# Tuning a nanobody against a Fusibacter PRD domain

Target, a PRD domain-containing protein from Fusibacter (possibly just one domain of it): MENSIYERLEILKNAGQITGKMESAIVAFAKKMESEYHLNFDEENGAMLVTHFATALSRIERGETVEKMDDFLLEQIAQTPSYKALSKYLEVVEAHMGWCIPEAEIGYIAAHFCTVIEKGGMK

Starting binder, a 116-residue nanobody: EVQLQASGGGLVQAGGSLRLSCAASRSVSSFLKLGWYRQAPGKQRELVASINFDGYLDYPDSVKGRFAISRDNAENTVYLQMNSLKPEDTAVYYCNTELVRGLQFWGQGTQVTVSS

Modelled complex:
């Protein structure tokens, strides 16, 4: 994981947008992806994922909600091979945070997760 | 199935304005990225505006400051406000939604013609 991604998370933390616990959860999620899919996160492939996760975790902790993803569109994401792996990554984040990720957030996290894996390729 | 219907194109004098609309058959809040592209005759299709799920905007230098993308989640509509139009903005304009990289949905285009 390149320094630019850590710097992005540090900026968000110093601005009070995420906590140190949230930072640790996002890093753990990203590091697991790098290990299992042989990725190296940089600004091009990682910035959107980590920023979305920062926004999502902060929203959840504030008690704010998002509109659940359209069921048809969620079904399209669920057809991607990498979607099946997402639950074990969510467990890592949930263990760090001490709470469950709301169902309404999962589709959007899945879209980012699958996009990174497709672009970086299990190829 | 995702259907996108672009409208609002037409003939306009240089320096004028147009507002394009893209009605979606699915919730626009569900997509990772919403965008407007254009293609002039003999040119490659190019991005002119995008807004992602988290509200981040992207514009190429050729339109920055003149074009503005927005969305209305209640109306399931994406807009492109085009100001200070130039003859080189003449193109077919397409709206696009992206669910994941490699899974995109495109509308039919709307012609914009800017006369000098």
């Amino acid at each position: 994981m390149e320094n630019s991604i850590y710097e992005r998370l540090e900026i968000l933390k110093n601005a009070g947008q995420i906590t140190g616990k949230m930072e640790s959860a996002i890093v753990a999620f990203a590091k697991k992806m790098e290990s299992e899919y042989h990725l190296n996160f940089d600004e091009e492939n990682g910035a959107m994922l980590v920023t979305h996760f920062a926004t999502a975790l902060s929203r959840i902790e504030r008690g704010e909600t998002v509109e659940k993803m359209d069921d048809f569109l969620l079904e399209q994401i669920a057809q991607t091979p990498s979607y099946k792996a997402l639950s074990k990554y969510l467990e890592v984040v949930e263990a760090h945070m001490g709470w469950c990720i709301p169902e309404a957030e999962i589709g959007y996290i899945a879209a980012h997760f699958c996009t990174v894996i497709e672009k970086g390729g299990m190829k | 199935e995702v259907q996108l219907q672009a409208s609002g194109g037409g003939l306009v004098q240089a320096g004028g304005s147009l507002r394009l609309s893209c009605a979606a058959s699915r919730s626009v809040s569900s997509f990772l990225k919403l965008g407007w592209y254009r293609q002039a005759p003999g040119k490659q299709r190019e991005l002119v505006a995008s807004i992602n799920f988290d509200g981040y905007l992207d514009y190429p230098d050729s339109v920055k400051g003149r074009f503005a993308i927005s969305r209305d989640n209640a109306e399931n509509t994406v807009y492109l406000q085009m100001n200070s139009l130039k003859p080189e903005d003449t193109a077919v304009y397409y709206c696009n939604t992206e669910l994941v990289r490699g899974l995109q949905f495109w509308g039919q285009g709307t012609q914009v013609t800017v006369s000098s």

The site is mostly helical. The binder's CDR1 meets a target loop carrying Glu67, Met69 and Asp70, CDR2 rests against target His52 and Tyr108, and CDR3 lies across target Leu73, Ile77 and Thr115. Numbering runs sequentially along each chain, without an antibody scheme.

All structures and binding outcomes here are computed predictions, not laboratory measurements. Each variant is built on the current lead, the best design so far.

## 1. L32Q

With L32Q, binding is expected to increase over the starting design. Binder Leu32 packs against target Ala111 and His112. Glutamine stays against Ala111 and adds hydrogen bonds to its backbone and to target Thr115, which plausibly explains the gain. This becomes the current lead.

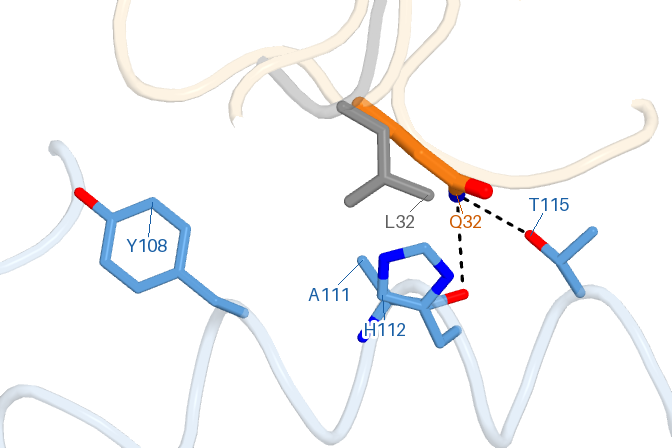
L32Q beside target Ala111, His112 and Thr115, with the old side chain gray, the new one orange and target residues blue. Each close-up shows one of several predicted models, with close polar atoms joined by dashes; the description keeps to bonds found in a majority of the models.

## 2. S27T/F31L/F53W/Y56S

Next comes S27T/F31L/F53W/Y56S, and modelled binding drops sharply. The substitutions alter binder Phe31, on target Leu73, and the CDR2 aromatics covering target His52, Tyr108 and Met48. No reliable pose emerges, so the cause is unclear.

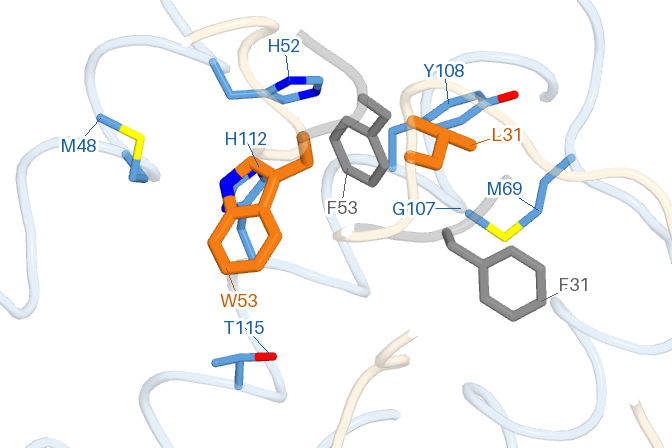
F53W and F31L laid onto the earlier pose, near target His52, Met69 and Tyr108.

## 3. D54E

For D54E, the prediction is much weaker binding. Binder Asp54 hydrogen-bonds to target His52. Glutamate's extra methylene may spoil that geometry in this background, though the variant cannot be placed with confidence.

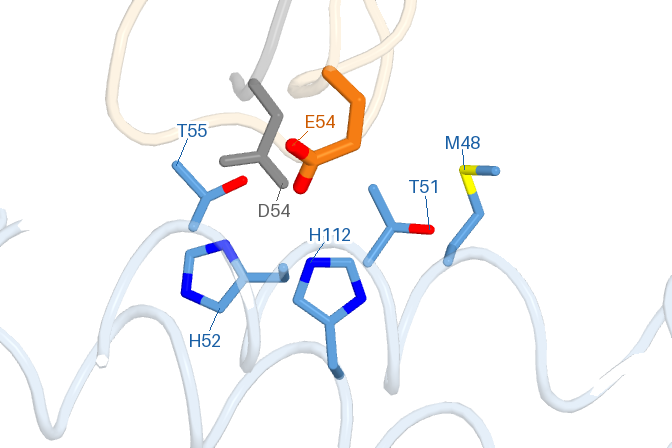
D54E near target Thr51, His52 and Thr55.

## 4. L99G/R101L

L99G/R101L is expected to strengthen binding. Binder Gly99 gives up leucine's packing on target Leu73, Gln76 and Ile77. Leu101 settles against target Gln76, Thr80 and Cys114, keeping the backbone hydrogen bond to Thr115.

Removing arginine's positive charge beside target Lys119 may help, and glycine may let the loop adjust. Both substitutions carry forward.

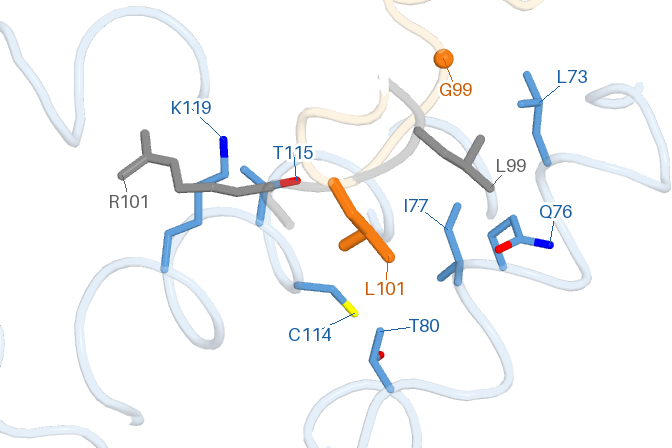
R101L and L99G among target Leu73, Gln76, Thr80, Cys114 and Thr115.

## 5. Q32L/K33R/L34N/D54E

With Q32L/K33R/L34N/D54E, binding rises in the model. Binder residue 32 trades a hydrogen bond to target His112 for packing on Tyr108, while 33 and 34 make no lasting contact. Glu54 leaves target His52 to hydrogen-bond with Thr55 and form a salt bridge with Arg59.

D54E fared badly alone, so its value seems to depend on its surroundings. All four substitutions enter the current lead.

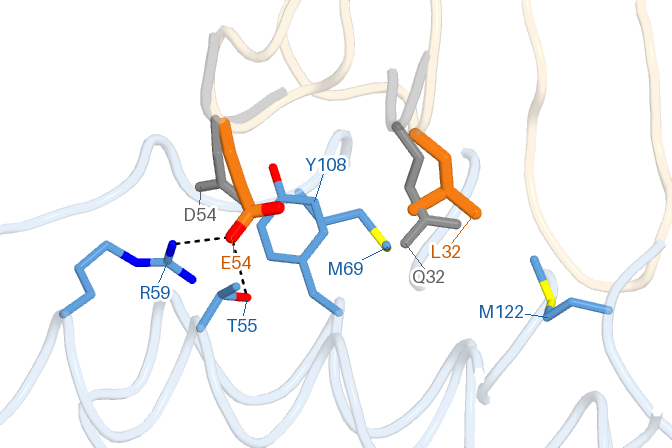
D54E and Q32L near target Thr55, Arg59 and Tyr108, with the old binder laid onto the new pose.

## 6. R33K/Y56F/L57P/L101Q

The call for R33K/Y56F/L57P/L101Q is far weaker predicted binding. Binder Gln101 loses leucine's packing, and its backbone bonds to target Glu118 instead of Thr115. The pose shifts, putting binder Lys33 near the like-charged target Lys119 and breaking binder Arg26's salt bridge to Asp70. Phe56's new contact with target Met48 apparently cannot compensate.

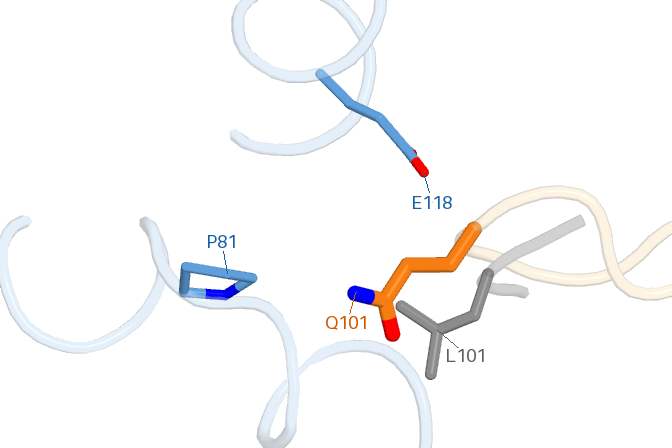
L101Q near target Pro81 and Glu118, with the old binder laid onto the new pose.

## 7. F31Y/L32M/F53W

Once F31Y/L32M/F53W is introduced, binding is expected to improve. Binder Tyr31 keeps phenylalanine's packing on target Asp70 and Leu73 and adds a hydrogen bond to Asp70, a natural use for a hydroxyl beside an acid. Flexible Met32 moves from target Tyr108 to Ala111 and His112. Trp53 covers target His52, Val66 and Tyr108, as phenylalanine did.

The three carry forward together, their separate contributions unknown.

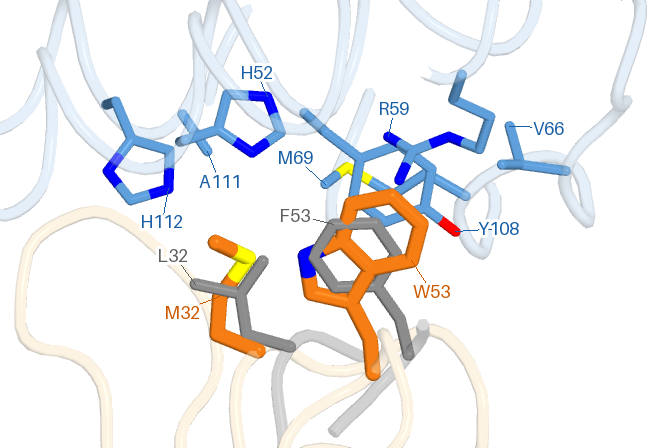
F53W and L32M against target His52, Val66, Tyr108, Ala111 and His112.

## 8. Y31F/W53F/L101G

Y31F/W53F/L101G sends modelled binding steeply down. Binder Phe31 loses the hydrogen bond to target Asp70, Phe53 no longer reaches Val66, and Gly101 merely grazes Thr115. Both phenylalanines served in earlier leads, which casts suspicion on the lost leucine.

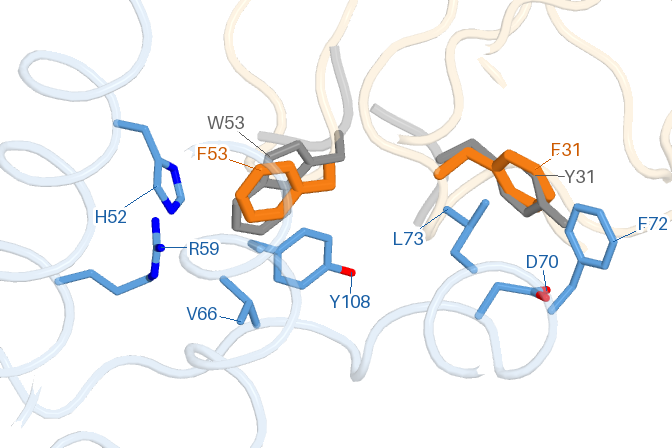
W53F and Y31F near target His52, Val66, Asp70 and Leu73.

## 9. Y56K

For Y56K, predicted binding is about unchanged. Binder Tyr56 only brushes target Thr55 and lysine finds no steady partner, suggesting this position contributes little here. The current lead keeps tyrosine.

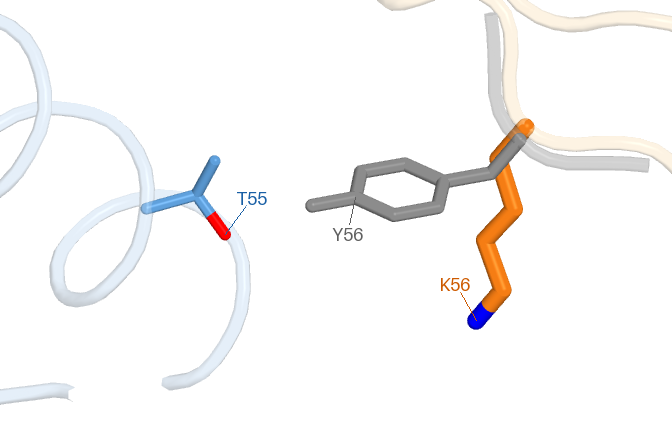
Y56K beside target Thr55.

## 10. Y31M/V100Y

With Y31M/V100Y, binding is expected to fall substantially. Binder Met31 retains target Leu73 but loses Asp70. Tyr100 gives up valine's contacts with target Leu73 and Ile77 and reaches His112. The pose shifts, perhaps because the ring is too bulky for valine's niche.

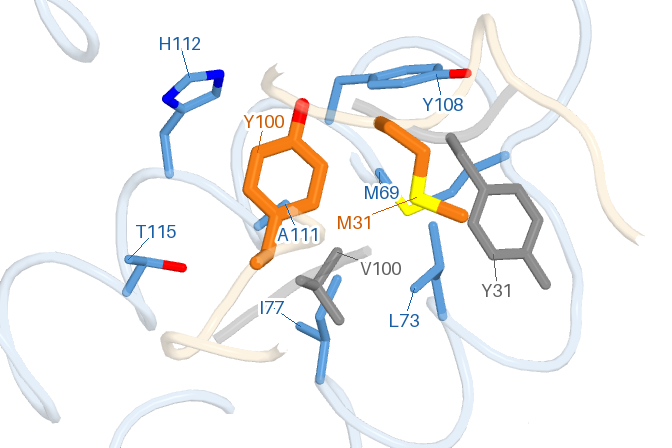
V100Y and Y31M among target Met69, Leu73, Ile77, Ala111 and His112.

## 11. Y31R/M32W/R33W/E54Y

Y31R/M32W/R33W/E54Y lowers modelled binding severely, leaving no dependable pose. The binder loses the acid that pairs with target Arg59 and the tyrosine on Asp70, and adds bulky tryptophans to CDR1. Any of these could be responsible.

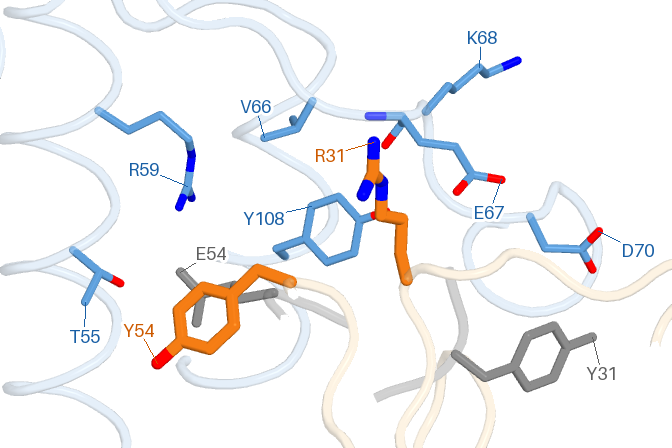
E54Y and Y31R laid onto the earlier pose, near target Thr55, Arg59 and Asp70.

## 12. E54P/G99E/V100T/F105M

The prediction for E54P/G99E/V100T/F105M is a large loss of binding, with the pose uncertain. Binder Pro54 cannot salt-bridge to target Arg59, and Met105 replaces the ring on target Phe72. Glu99 and Thr100 bring polar groups toward the greasy patch around target Leu73, probably a poor match.

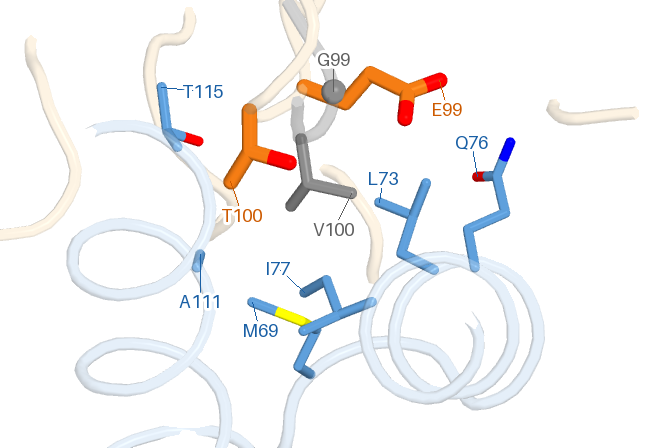
V100T and G99E near target Met69, Leu73 and Ile77.

## 13. S30K

S30K is expected to weaken binding greatly. Binder Ser30 nestles against target Glu67 and Met69 and hydrogen-bonds to Asp70's backbone. Lysine keeps a backbone link to Asp70 but forms no salt bridge with either acid.

Its binder neighbors suffer too: Ser29 loses its hydrogen bond to target Glu67, and Tyr31 its bond to Asp70. The long side chain seems to unsettle the loop's fit.

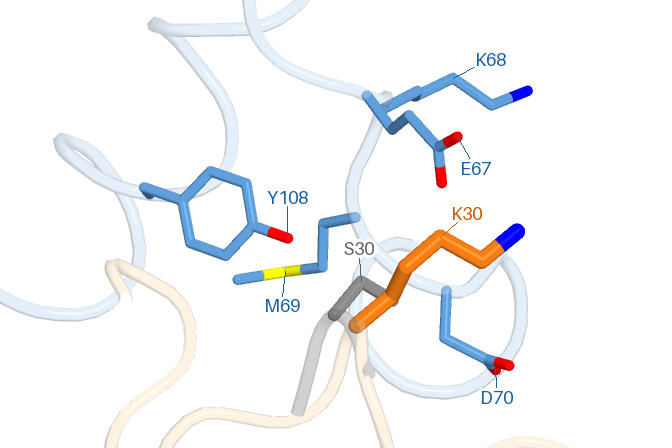
S30K against target Glu67, Met69 and Asp70.

## 14. E54D/L101I

With E54D/L101I, binding drops steeply in the model. The shorter binder Asp54 returns to target His52, abandoning Thr55 and Arg59. Ile101, branched nearer its backbone, only skims target Gln76, Gln79 and Thr80 and loses the Thr115 bond. Both swaps look conservative, so reach and shape apparently count alongside charge and hydrophobicity.

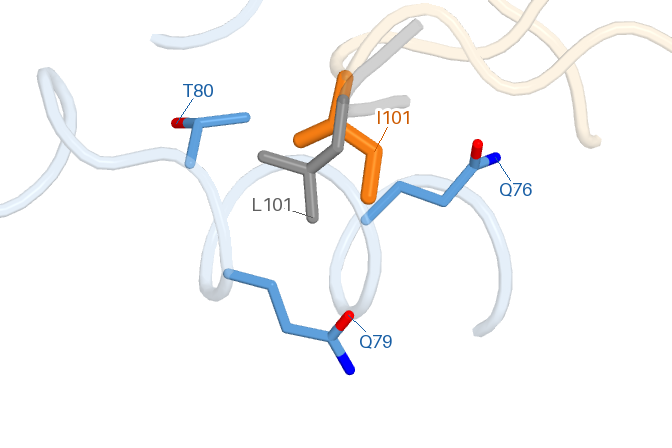
L101I near target Gln76, Gln79 and Thr80, with the old binder laid onto the new pose.

## 15. W53F/L101R

For W53F/L101R, the predicted result is weaker binding. Binder Phe53 keeps only target Tyr108. Arg101 gains a salt bridge to target Glu118 and still lies along Gln76 and Thr80, but loses Cys114 and Thr115. The new charge pair seems insufficient to offset these losses.

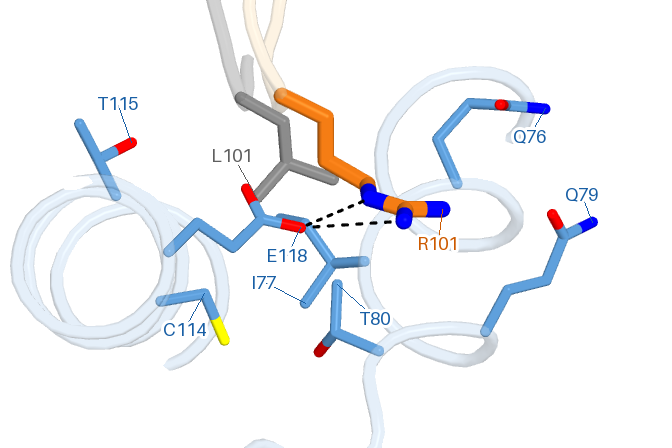
L101R among target Gln76, Thr80, Cys114, Thr115 and Glu118.

## 16. S30G/Y31W/L101R

Given S30G/Y31W/L101R, binding is expected to decrease. Binder Gly30 loses serine's packing on target Glu67 and Met69, while Trp31 preserves a hydrogen bond to Asp70 and adds Phe72. Arg101 again pairs with target Glu118 at the expense of Cys114 and Thr115, so tryptophan itself may not be the problem.

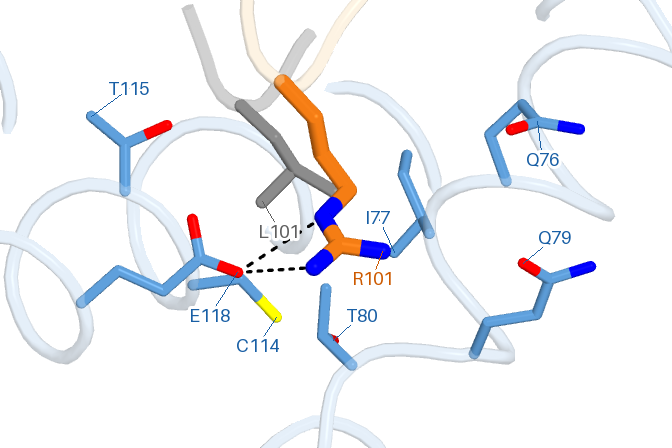
L101R near target Thr80, Thr115 and Glu118.

## 17. S30Q/W53F/E54H/L101N

S30Q/W53F/E54H/L101N cuts modelled binding heavily. It changes binder residues that hold target Asp70, Tyr108, Arg59 and Cys114, disturbing all three CDRs at once. Without a trustworthy pose, the damage cannot be apportioned.

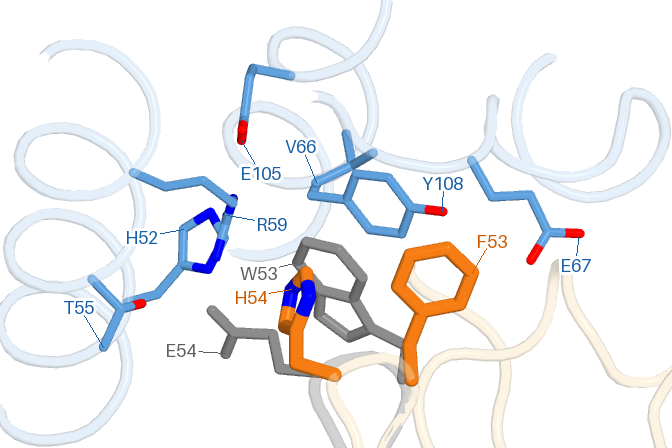
W53F and E54H laid onto the earlier pose, near target His52, Thr55, Arg59 and Tyr108.

## 18. Y31F/M32L/G99N/L103V

For Y31F/M32L/G99N/L103V, predicted binding is far weaker and no convincing pose appears. Binder Phe31 and Leu32 both featured in an earlier lead, while Gly99 and Leu103 hardly contact the target. The contacts don't explain so large a loss, though CDR3 may need glycine's flexibility.

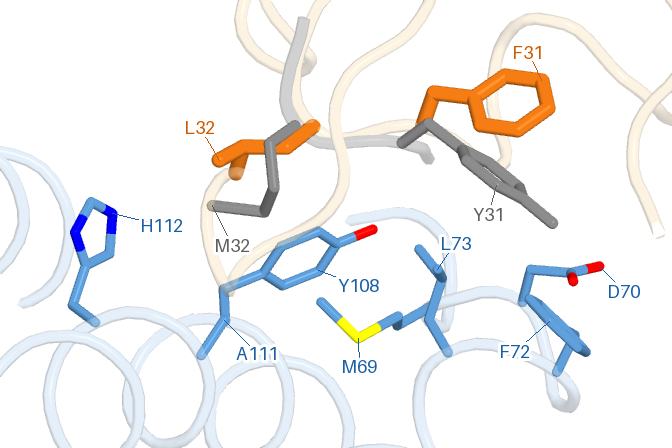
M32L and Y31F laid onto the earlier pose, near target Asp70, Leu73, Ala111 and His112.

## What this target wants

The best design overall is variant 7: EVQLQASGGGLVQAGGSLRLSCAASRSVSSYMRNGWYRQAPGKQRELVASINWEGYLDYPDSVKGRFAISRDNAENTVYLQMNSLKPEDTAVYYCNTEGVLGLQFWGQGTQVTVSS

It carries F31Y/L32M/K33R/L34N/F53W/D54E/L99G/R101L. Its modelled interface is confident, and its predicted binding is far better than the starting design's.

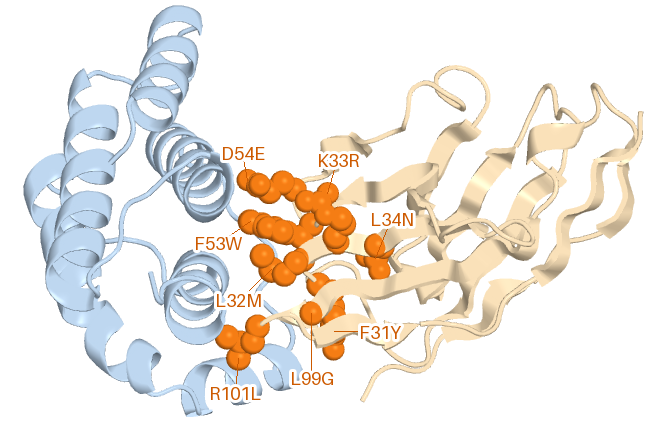
The final complex, with the target pale blue, the binder pale orange and side chains that differ from the start as orange spheres.

In the binder's CDR1, the predictions favor a close, hydrogen-bonded fit to the target's acidic loop: Arg26 paired with Asp70, Ser29 bonded to Glu67, a small serine at 30, and an aromatic hydrogen-bond donor at 31. Position 32 is more permissive, with methionine on target Ala111 and His112 in the best design.

In CDR2, they favor a large aromatic at 53 over target His52, Val66 and Tyr108. Glutamate suits 54 when the surrounding sequence lets it reach target Thr55 and Arg59.

In CDR3, they favor Gly99 followed by a compact, hydrophobic Val100 on target Met69, Leu73, Ile77 and Ala111. Leu101 packs on target Gln76, Thr80 and Cys114, and Phe105 covers Phe72.

The predictions argue most directly against lysine at binder position 30. They also disfavor bulky or polar residues at 100, and replacing Tyr31, Glu54 or Leu101 in the final design, although that evidence comes only from combined substitutions.